# Designing a minibinder against ribonuclease VapC

The target is ribonuclease VapC from Actinomycetes.

Target sequence: MIGLDTNVLLRYVVRDDRAQAAAADAVMDSLTTDAPGFVTHVVLAELAWTLARTYRMDRNTRIKILQSLVETESLEFEDGESVVRALALAEEGADFADALIAASGELFGIPEFVTFDRAASRHLGWRLLEPAPA

Starting binder sequence: MSEELMEELTRLAAEVAEEEAGDEEAARAIRNGDFTIAVVGNNLFVLVYNPDGSTVSVEIEVLRSGDRNIIISFIDEDGNEVREVRAFRRR

The structures and binding effects described here may be plausible, but all are computed predictions rather than measurements.

## The first and third strands

Trial 1 makes the mutation I37->L in the binder's first strand, where isoleucine only grazes the target's V13, V14 and R15. The variant is expected to be a much stronger binder, and it becomes the parent sequence on which further mutations are made. L37 rests against target R15 and forms a backbone-to-backbone hydrogen bond with it, while binder S57 gains a hydrogen bond to target T61. Leucine branches farther from the backbone than isoleucine, which may let the strand settle against the target's loop.

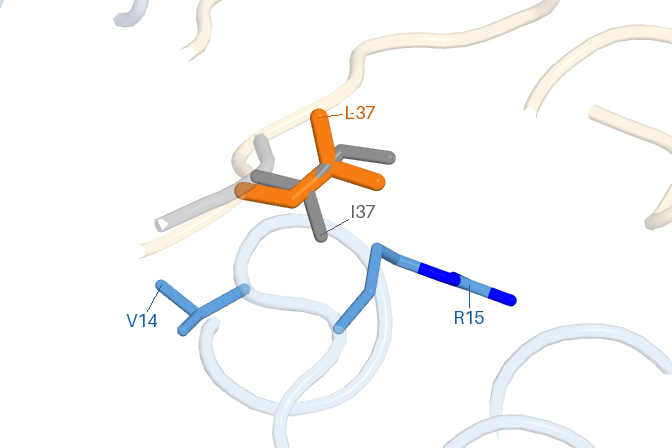
I37->L near target V14 and R15, with the old side chain in gray, the new one in orange and target residues in blue. Here and below, any dashes link polar atoms that lie close in one sampled model; only those that persist from model to model count as bonds in the text.

Trial 2, S57->Y, replaces the third-strand serine that bonds to target T61. A much weaker binder is expected, so serine stays. The modelling finds no reliable placement for this variant, possibly because the ring is too large for the space.

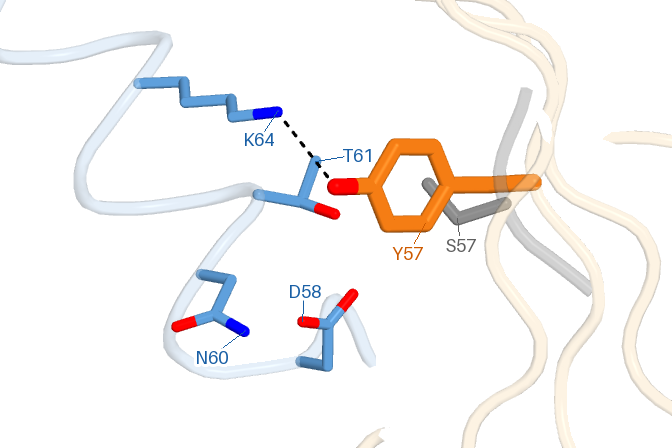
S57->Y with target D58, N60, T61 and K64.

In trial 3, L37->V shortens the leucine lying against target R15. This is expected to be a much weaker binder than the parent sequence. The binder shifts, the backbone bond to R15 disappears, and valine only skims target V13 and V14. Like isoleucine, valine branches right beside the backbone, a shape that seems to fit poorly here.

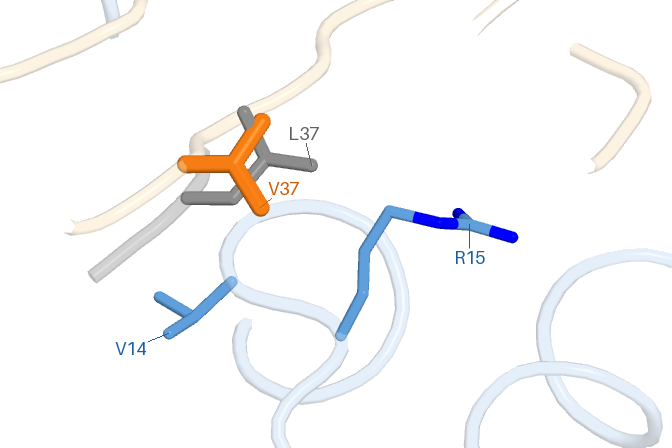
L37->V beside target V14 and R15.

Trial 4 moves next door with T36->F, where the binder's threonine leans on target Y55. The prediction is a much weaker binder. Phenylalanine still meets Y55, and the contacts do not explain the drop.

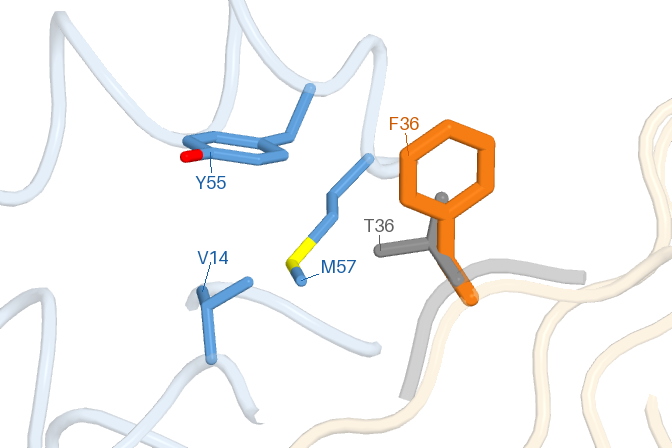
T36->F with target V14, Y55 and M57.

Trial 5, L37->F, puts a ring in place of the leucine that pairs with target R15. The result is expected to be a far weaker binder. Phenylalanine keeps the packing against R15 but loses the backbone bond, suggesting that a hydrophobic side chain here must also let the two backbones line up.

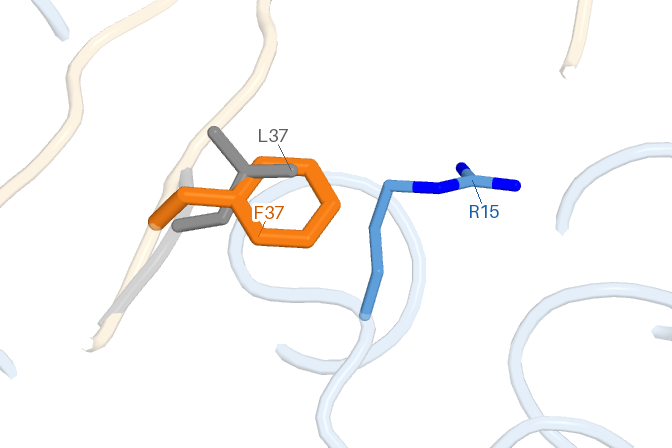
L37->F next to target R15.

Trial 6 tests T55->Y in the binder's third strand, where threonine makes only glancing contact with target R56 and D58. The variant is expected to be a much weaker binder. The tyrosine lies against D58 and hydrogen-bonds to its side chain and backbone, but the bonds from binder G41 to target Y12 and from binder S57 to target T61 are lost. Making room for the ring may disturb the fit elsewhere.

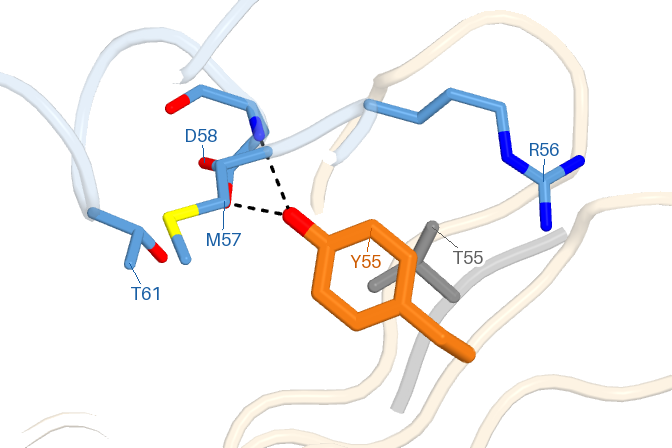
T55->Y among target R56, M57, D58 and T61.

In trial 7, L37->Q swaps the leucine on target R15 for a polar side chain. A far weaker binder is predicted, and leucine remains in the parent sequence. Glutamine just brushes target V13, V14 and M57, without the backbone bond to R15. Its amide is probably a poor substitute for leucine against the hydrocarbon stem of the arginine.

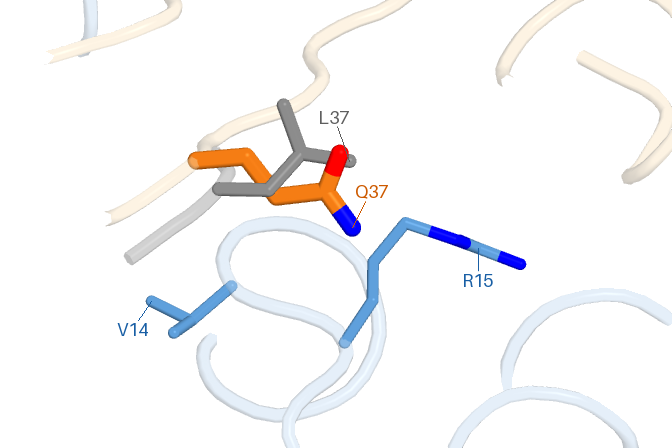
L37->Q beside target V14 and R15.

## The amino terminus and the edges of the interface

Trial 8, M1->Y, changes the binder's first residue, which lightly touches target R15. It is expected to give a much weaker binder. Tyrosine finds no lasting contact with the target, though losing so faint an interaction hardly explains so large an effect.

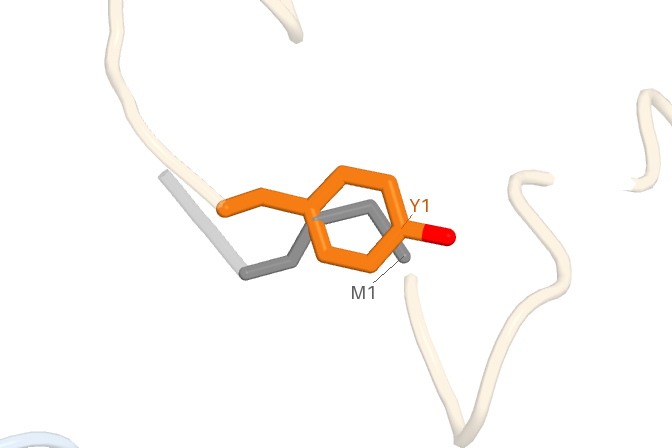
M1->Y, with no target residue near enough to be drawn.

Trial 9 makes G41->V in the loop after the binder's first strand, where the glycine backbone hydrogen-bonds to target Y12. The expectation is a much weaker binder. No dependable bound arrangement emerges. Glycine takes little room and allows backbone angles that valine resists, and either property could matter in this turn.

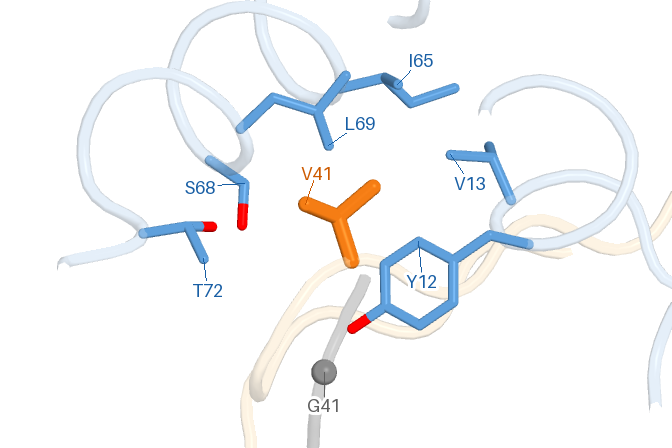
G41->V laid onto the parent sequence's pose, with target Y12, V13, I65, S68, L69 and T72.

Trial 10, N50->R, alters a second-strand asparagine that grazes target Y55 and R56. This variant is expected to be a weaker binder. The arginine has no stable partner on the target, and its positive charge may be unwelcome near R56.

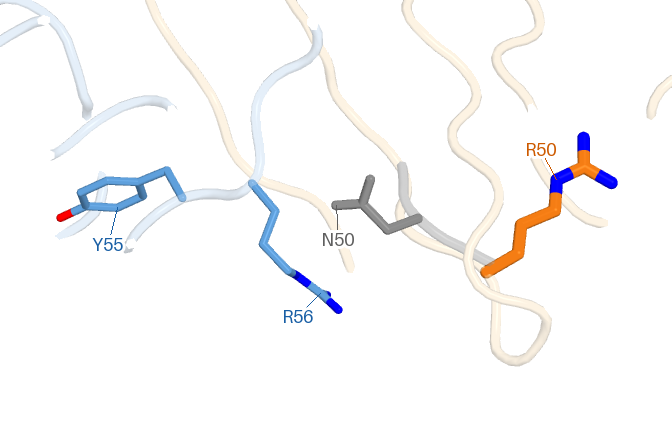
N50->R near target Y55 and R56.

Trial 11 uses M1->D to place a negative charge where methionine skims target R15. The model predicts a much weaker binder, leaving the parent sequence unchanged. Aspartate forms neither a salt bridge with R15 nor any other persistent contact. As with tyrosine here, the size of the loss has no clear structural cause.

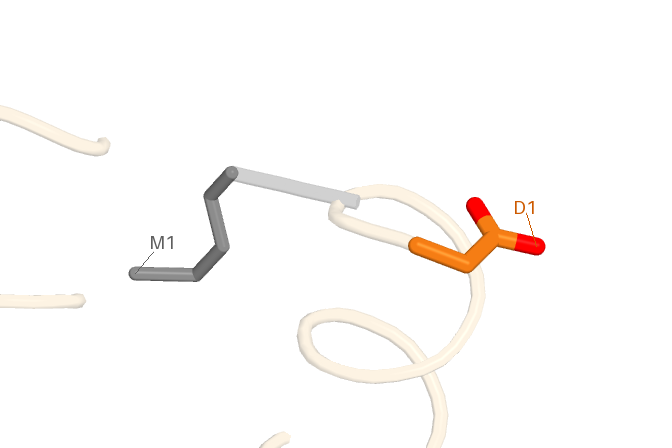
M1->D, with the old binder laid onto the new pose and no target residue close enough to draw.

## The face of the sheet

Trial 12, V40->W, enlarges a first-strand valine that sits against target S68 and L69. The variant is expected to be a much weaker binder. Tryptophan reaches target L9, Y12, V13, M28 and L75 as well, and hydrogen-bonds to T72 and the backbone of S68. However, the binder shifts, its A38 leaves target V13, and its G41 loses the bond to target Y12. The large ring probably gains its contacts at the expense of the strand's overall fit.

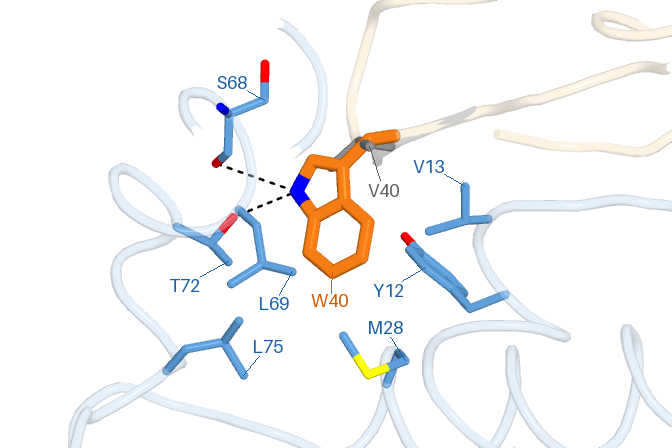
V40->W among target Y12, V13, M28, S68, L69, T72 and L75.

In trial 13, S57->V replaces the serine that hydrogen-bonds to target T61. This is expected to be a stronger binder, and V57 joins L37 in the parent sequence. Valine only brushes target D58 and T61. Elsewhere, binder V40 gains contact with target V13 and I65, and binder N43 bonds to target S68, although the bond from binder G41 to target Y12 goes. Valine favors strands and is far smaller than tyrosine, so it may steady the sheet without crowding the target.

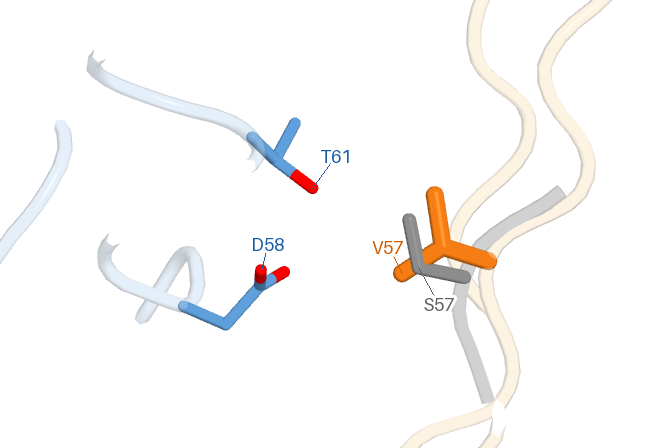
S57->V beside target D58 and T61.

Trial 14 makes V40->F, at a valine now nestled among target V13, I65, S68 and L69. A weaker binder is expected than the new parent sequence. Phenylalanine picks up target Y12 but gives up I65, and binder N43 loses its bond to target S68. Together with the tryptophan result, this suggests that the site suits a compact side chain better than a ring.

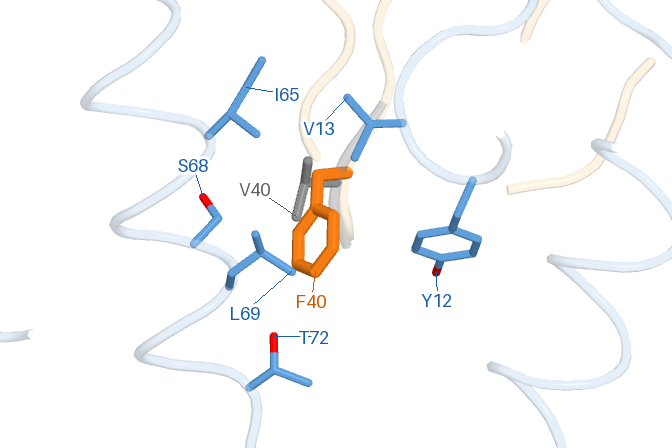
V40->F with target Y12, V13, I65, S68, L69 and T72.

Trial 15, F45->Q, changes the second-strand phenylalanine that covers target T61, K64 and I65. The outcome is expected to be a much weaker binder. Glutamine scarcely reaches those residues, and binder V40 loses contact with target I65. This stretch of target helix, including the hydrocarbon part of K64, probably needs a broad nonpolar partner.

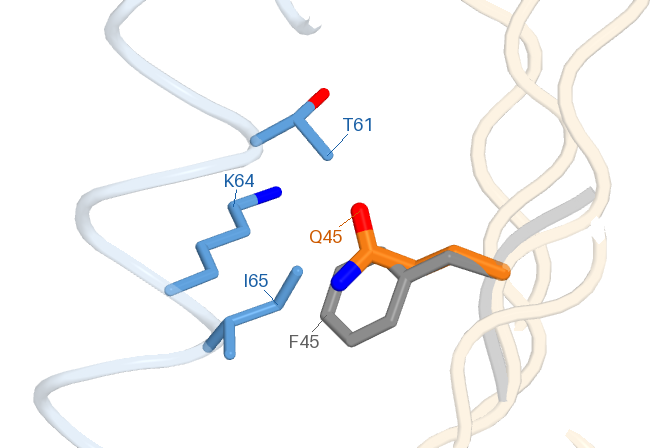
F45->Q facing target T61, K64 and I65.

Trial 16 tests T36->L, at a threonine that in the current parent sequence lies only loosely against target V14, Y55 and M57. The variant is expected to be a stronger binder, and the mutation is kept. Leucine fits against both V14 and Y55. Its flexible hydrophobic side chain seems to span these two target loops in a way that neither the short threonine nor the flat phenylalanine does.

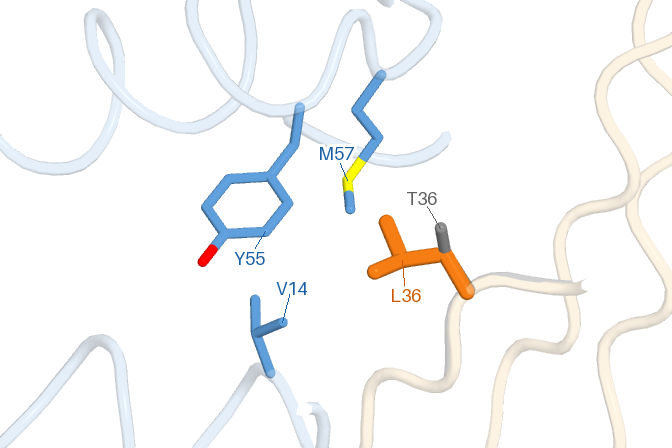
T36->L with target V14, Y55 and M57.

## What VapC wants from a binder

The best design in the series carries T36->L, I37->L and S57->V, and is expected to be a much stronger binder than the starting sequence.

Final binder sequence: MSEELMEELTRLAAEVAEEEAGDEEAARAIRNGDFLLAVVGNNLFVLVYNPDGSTVVVEIEVLRSGDRNIIISFIDEDGNEVREVRAFRRR

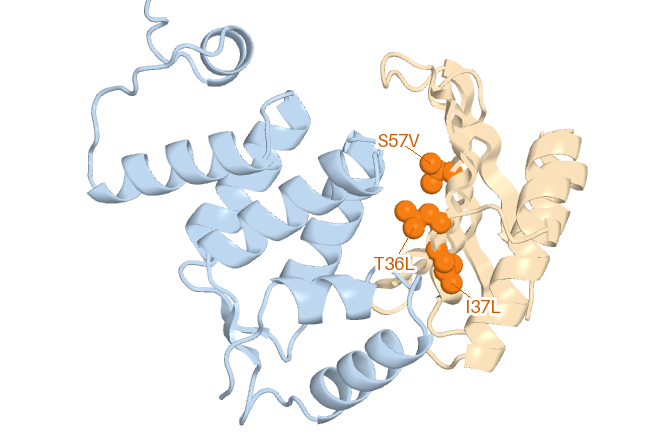
The whole final complex, with the target in pale blue, the binder in pale orange and the side chains that differ from the start as orange spheres.

The predictions favor a binder strand paired with the target's V13 to R15 segment, through backbone hydrogen bonds from binder L37 to target R15 and from binder V39 to target V13. Of the residues tried at position 37, only leucine supports its backbone bond. Around this strand, they favor nonpolar side chains of matching size: leucine at 36 against target V14 and Y55, compact valines at 40 and 57, and phenylalanine at 45 across the target helix. Glycine at 41, methionine at 1 and asparagine at 50 all fare better than their tested replacements.

Polar contacts border this modelled core. Binder E3 and E59 form salt bridges with target R18 and K64, while binder N43 and Y49 hydrogen-bond to target S68 and the backbone of target Y55, though no trial tests these residues directly.

The predictions argue against aromatic rings at binder positions 36, 37, 40, 55 and 57, and against glutamine in place of the hydrophobic residues at 37 and 45. Across these variants, a side chain that preserves the fit of the sheet tends to do better than a bulky one that reaches more of the target.